# A nanobody against a Bdellovibrio HPt domain

The target, an HPt domain-containing protein from Bdellovibrio: MSGMTVPLDAKQKYLSRRLAELAKIQEMAHAPDWEFVIKVGHQIKGNAKTFEFPSLSHLGARLEEAGNVKDPHLLKDVCDELQANLESLNQNLTSSV

The starting nanobody: QVQLQESGGGLVQAGGSLRLSCAASGQTSGIDAMGWFRQAPGKEREFVALIDFIDDVTYYADSVQGRFTISRDNAETTVYLQMNSLKPEDTAVYYCAAFQDSESDPDGVTLYWGQGTQVTVSS

The site combines the target's N-terminal loop, Gly3 to Pro7, with a helical surface that includes Arg17, Arg18, Asn47, Lys49 and Thr50. The binder's CDR2 lies around target Asn47, its CDR3 reaches Lys49, and its framework meets the loop. Numbering is sequential along each chain, not by antibody convention.

Structures and binding outcomes alike are computed, with nothing measured at the bench. Each step edits the best design so far, the template.

## The CDRs and the target's N-terminal loop

Step 1 changes aspartate 32 to lysine in CDR1, isoleucine 54 to valine in CDR2 and phenylalanine 99 to arginine in CDR3. The variant is predicted to bind more avidly, and it becomes the template. Lys32 stays peripheral, and Val54 keeps the packing against target Gln43, Gly46 and Asn47. Arg99 retains the contact with Thr50 and trades Val6 for Met4, hydrogen-bonding to its backbone as phenylalanine cannot. No edit can be credited alone.

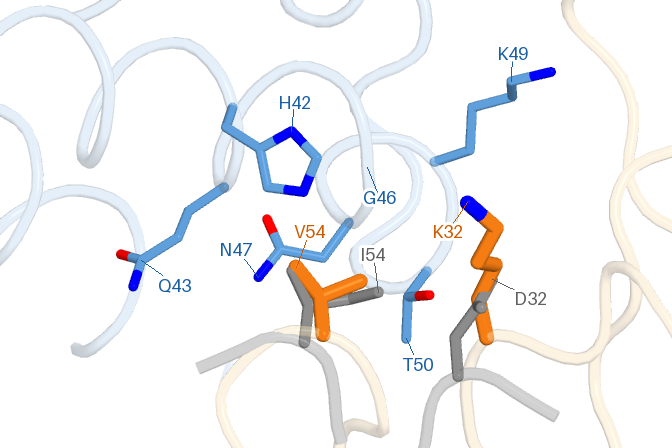
Isoleucine 54 to valine and aspartate 32 to lysine near target Gln43, Gly46, Asn47 and Thr50, with old side chains gray, new ones orange and target residues blue. In every panel, a dashed line is a polar contact in that particular model; the text counts only contacts that most of the models share.

Step 2 changes leucine 111 to isoleucine in CDR3. In the modelled complex, it binds about as favorably as the template, which stays. Both isomers rest on target Gly3 and Met4, so moving the branch seems to matter little.

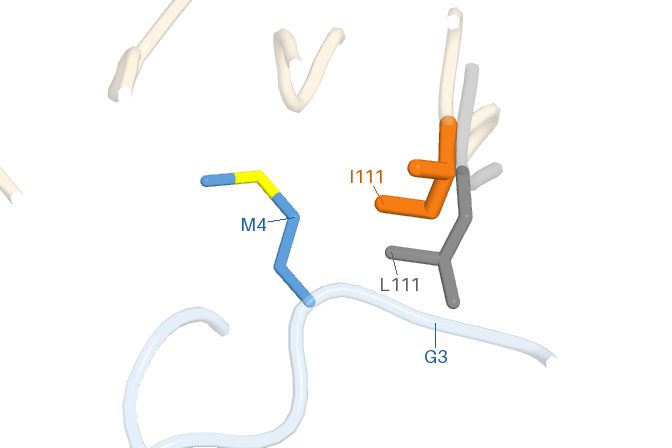
Leucine 111 to isoleucine beside target Gly3 and Met4.

Step 3 changes leucine 111 to alanine. The computed verdict is a gain, and the edit is carried forward. Ala111 keeps target Gly3 but gives up Met4, while binder Trp113 gains packing on Met1 and a hydrogen bond to the Ser2 backbone. A smaller side chain may let the target's tail settle against the framework.

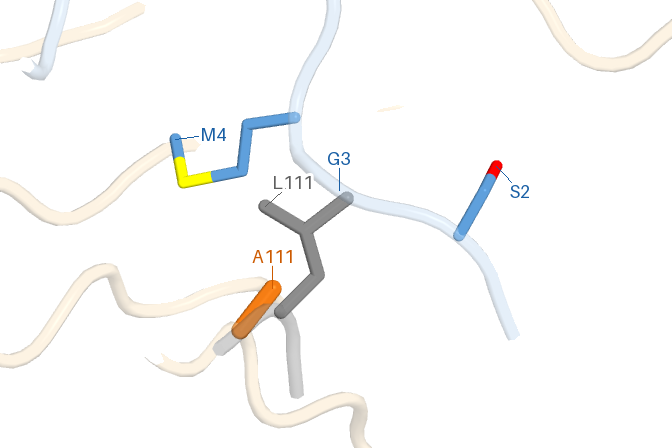
Leucine 111 to alanine beside target Ser2, Gly3 and Met4.

## The helical face around Asn47 and Lys49

Step 4 changes aspartate 101 to asparagine in CDR3. Predicted binding is much weaker than the template's. The amide has a similar shape but no charge, and the salt bridge to target Lys49 disappears. Binder Arg99 also loses its packing on Lys49 and its hydrogen bond to Thr50, suggesting that the two binder residues work together.

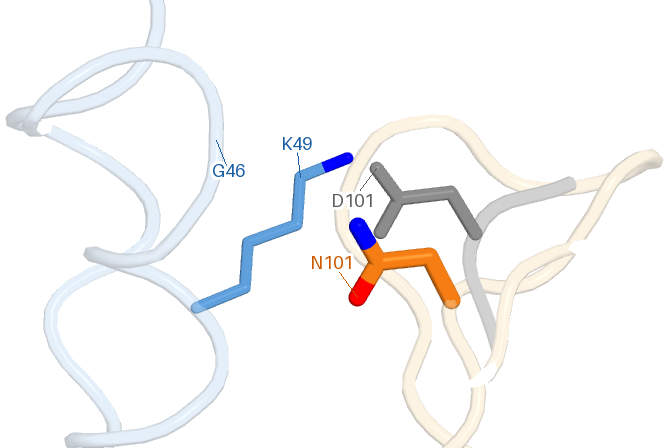
Aspartate 101 to asparagine near target Gly46 and Lys49.

Step 5 changes aspartate 52 to phenylalanine in CDR2 and aspartate 101 to glutamate. The variant performs far worse in the prediction. The aspartates supplied a hydrogen bond to target Asn47 and the bridge to Lys49. The model cannot place this variant reliably, so its contacts are unknown.

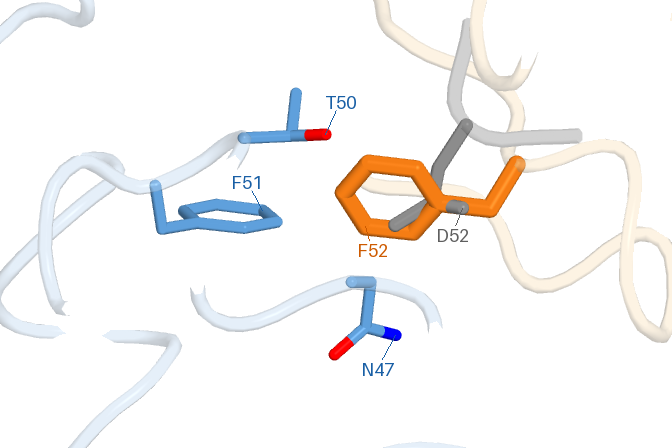
Aspartate 52 to phenylalanine near target Asn47, Thr50 and Phe51.

Step 6 changes alanine 33 to methionine in CDR1, valine 54 to glycine, and aspartate 107 to asparagine in CDR3. Together they are expected to impair binding severely. Met33 reaches target Val6, Thr50 and Phe51, where alanine only grazed Thr50, and position 107 stays marginal. Glycine gives up the packing on Gln43, Gly46 and Asn47, a plausible cost that is not isolated here.

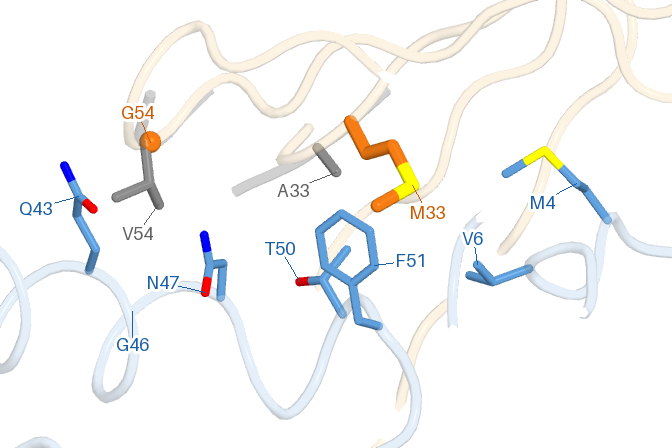
Alanine 33 to methionine and valine 54 to glycine among target Val6, Gln43, Gly46, Asn47, Thr50 and Phe51.

Step 7 changes glycine 35 to phenylalanine in CDR1, tyrosine 59 to leucine in CDR2 and arginine 99 to tryptophan. The variant is predicted to bind far less avidly. In the template, Gly35 skims target Met4, Tyr59 lies on Ala10 and Phe51, and Arg99 hydrogen-bonds to Thr50. Two new rings could crowd the interface, but no dependable arrangement emerges to confirm it.

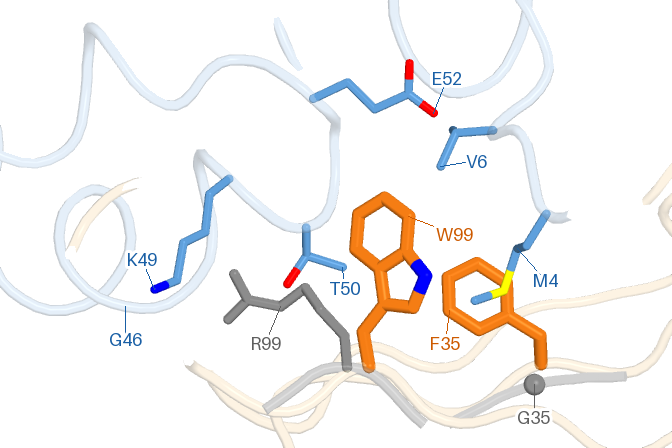
Arginine 99 to tryptophan and glycine 35 to phenylalanine near target Met4, Val6, Lys49 and Thr50.

Step 8 changes alanine 33 to threonine and aspartate 107 to tryptophan. The modelled complex is much less favorable. Both previously marginal positions now make contact, Thr33 with target Thr50 and Trp107 with Pro54. Binder Arg99, however, loses its hold on Lys49 and its bond to Thr50, so the added packing may displace something more useful.

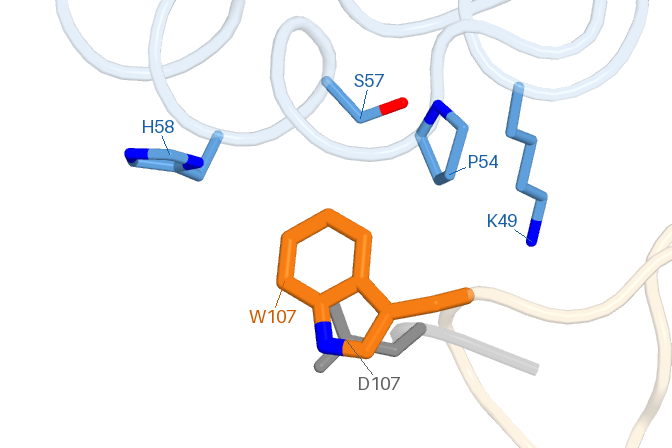
Aspartate 107 to tryptophan near target Lys49, Pro54 and His58.

Step 9 changes lysine 32 to serine. The computed verdict is a large loss. Lysine only brushes target Gly46 and serine only brushes Thr50, so direct contacts explain little. The effect may be indirect, since binder Asp101 loses its bridge to target Lys49 and binder Val109 its packing there.

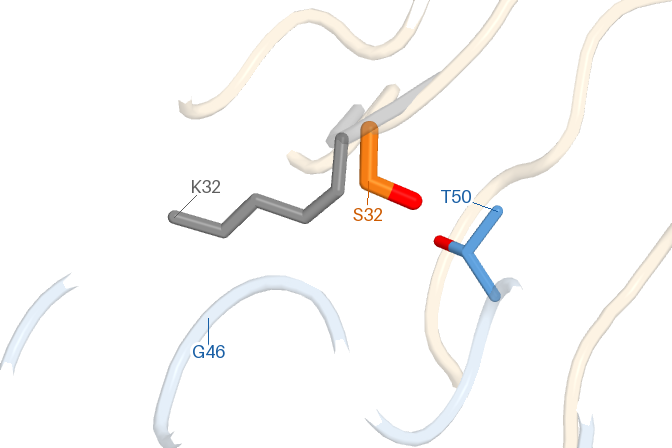
Lysine 32 to serine near target Gly46 and Thr50.

Step 10 changes aspartate 52 to phenylalanine and arginine 99 to isoleucine. Binding is predicted to be far weaker. Phe52 covers target Asn47, Thr50 and Phe51, while Ile99 leaves Lys49 and Thr50 for Met4. Neither side chain can hydrogen-bond, and binder Val54 slips off Gly46 and Asn47. Hydrophobic contact seems a poor substitute on this polar patch.

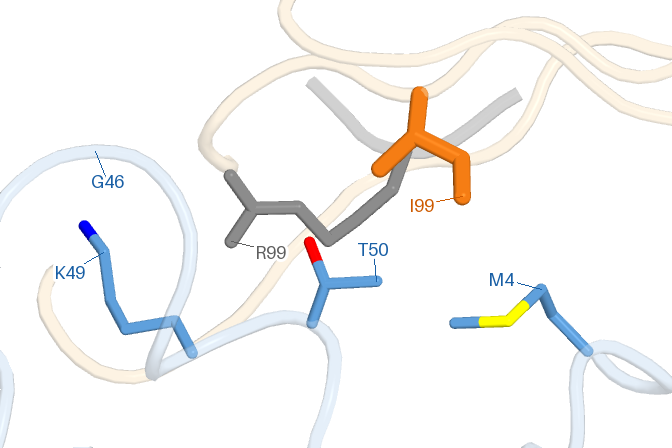
Arginine 99 to isoleucine near target Met4, Lys49 and Thr50.

## Around target Lys49 and Met4

Step 11 changes aspartate 101 to serine. In the model it performs far worse than the template. Short and neutral, serine makes no lasting contact in place of the bridge to target Lys49. Binder Arg99 also lets go of Lys49 and Thr50.

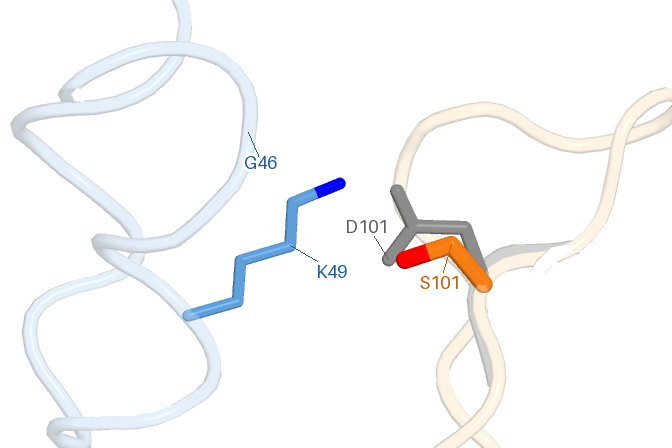
Aspartate 101 to serine near target Gly46 and Lys49.

Step 12 changes aspartate 101 to glutamate, this time alone. The edit is predicted to impair binding greatly. The salt bridge to target Lys49 survives, so charge is apparently not enough. Binder Arg99 loses its Lys49 packing and its original Thr50 bond, turning to the backbones of Met4 and Thr50. I infer that aspartate's length matters as well.

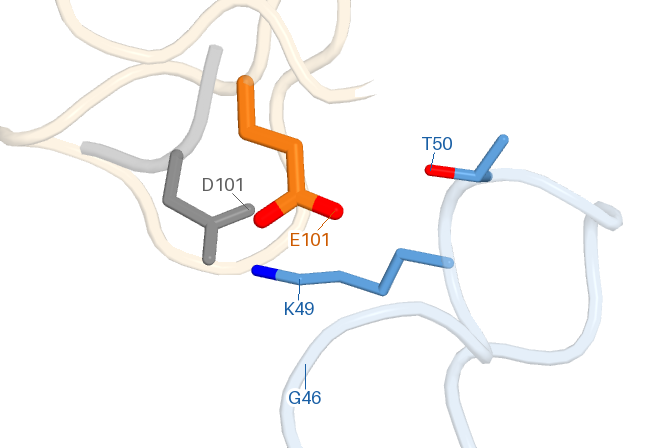
Aspartate 101 to glutamate near target Gly46, Lys49 and Thr50.

Step 13 changes glycine 35 to isoleucine. The variant is expected to bind less avidly. Isoleucine packs against target Met4, which glycine hardly reached, but binder Arg99 again leaves Lys49 and shifts its bond to the Thr50 backbone. The space above glycine may be better left empty.

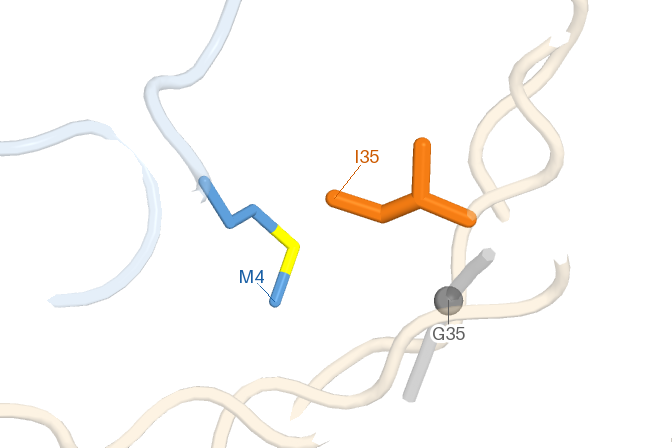
Glycine 35 to isoleucine beside target Met4.

Step 14 changes aspartate 52 to glutamate and aspartate 101 to asparagine. The modelled binding is far less favorable. Glu52 keeps the hydrogen bond to target Asn47 and packs on Phe51, though binder Asp55 loses its own Asn47 bond. The Lys49 bridge is gone too. Asn101 alone was already costly, so Glu52 cannot be judged separately.

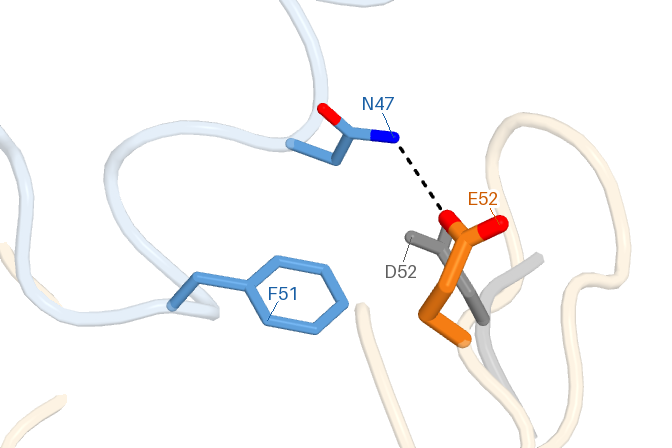
Aspartate 52 to glutamate near target Asn47 and Phe51.

Step 15 changes lysine 32 to alanine and methionine 34 to isoleucine in CDR1, and valine 109 to alanine in CDR3. The computed verdict is a loss. Positions 32 and 34 remain peripheral, while Ala109 no longer reaches target Lys49. Binder Asp101 loses its bridge, as with Ser32, hinting that Lys32 supports it, although the shorter residue at 109 could contribute.

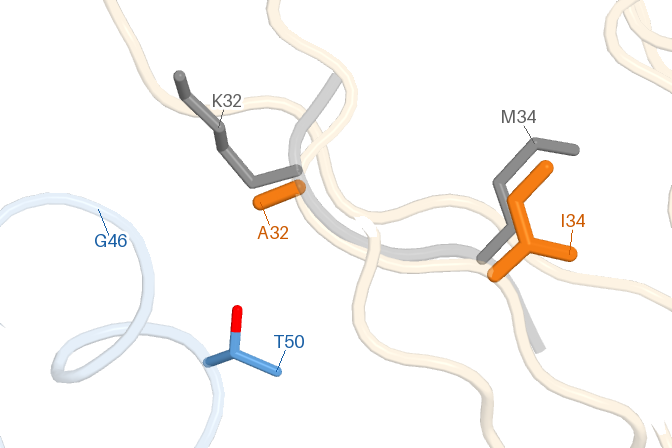
Lysine 32 to alanine and methionine 34 to isoleucine near target Gly46 and Thr50.

## Along CDR3

Step 16 changes serine 104 to aspartate and threonine 110 to isoleucine, both in CDR3. Predicted binding is stronger, and this becomes the template. Neither position holds a contact with the target before or after. Binder Asp101 adds packing on target Lys49, while binder Trp113 releases Met1 and Ser2. The loop's shape may have changed, but the contacts do not really explain the gain.

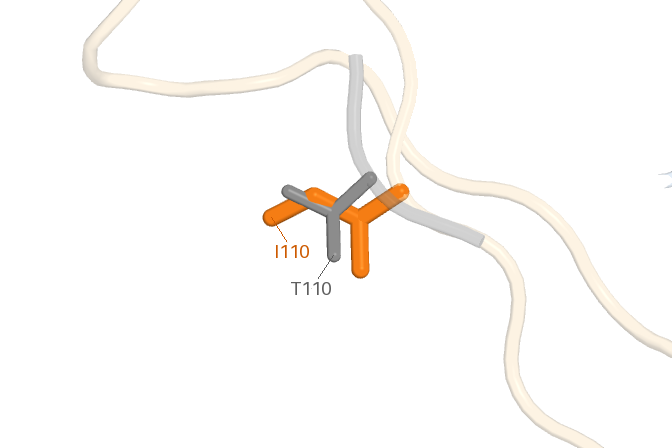
Threonine 110 to isoleucine, with no target residue near enough to draw.

Step 17 changes alanine 97 to serine, arginine 99 to lysine and aspartate 101 to lysine, all in CDR3. The variant performs far worse in the prediction. Ser97 loosens the packing on target Met4. Lys99 leaves Met4 for Val6, bonds to the Thr50 backbone and bridges to the target's Glu52. Lys101 loses the bridge to Lys49, as expected when two positive charges meet.

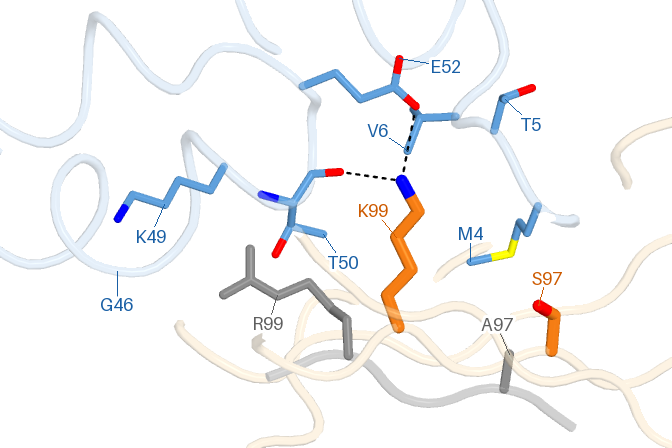
Arginine 99 to lysine and alanine 97 to serine near target Met4, Val6, Thr50 and Glu52.

## What the target wants

The best design is the template from step 16, predicted to bind far better than the start, with a confidently modelled interface. It carries Lys32, Val54, Arg99, Asp104, Ile110 and Ala111.

Its sequence: QVQLQESGGGLVQAGGSLRLSCAASGQTSGIKAMGWFRQAPGKEREFVALIDFVDDVTYYADSVQGRFTISRDNAETTVYLQMNSLKPEDTAVYYCAARQDSEDDPDGVIAYWGQGTQVTVSS

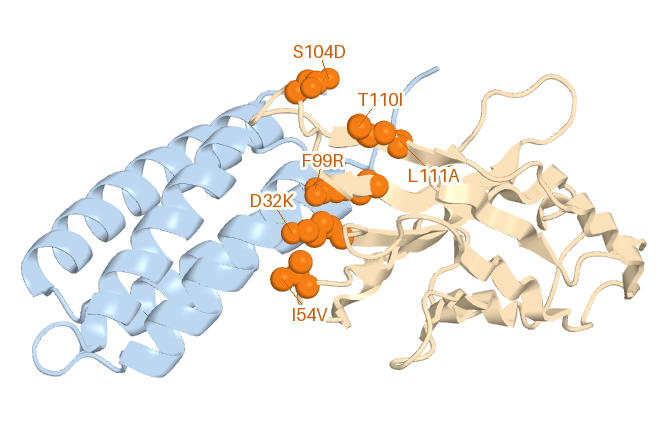
The whole final complex, with the target pale blue, the binder pale orange and side chains that differ from the start as orange spheres.

The predictions favor a precise polar fit around target Lys49 and Thr50. Aspartate at binder position 101 has the clearest support, since neutral and longer replacements both fare badly. Arg99 hydrogen-bonds to Thr50, though it was never edited alone. Val109 and the Pro106 backbone also hold Lys49, and Lys32 is worth keeping despite its slight contact.

In CDR2, the favored design bonds Asp52 and Asp55 to target Asn47, pairs Asp55 with Arg17 and Arg18, and packs the small, branched Val54 against the helix. Tyr59 covers target Ala10, Lys13 and Phe51.

The target's N-terminal loop rests on hydrophobic binder residues, Phe37, Phe47, Ala97 and Trp113, and the predictions prefer room nearby, with glycine at 35 and alanine at 111. Asp104 and Ile110 are favored as a pair, without direct contact. Above all, avoid adding packing at the expense of the polar contacts around target Asn47, Lys49 and Thr50.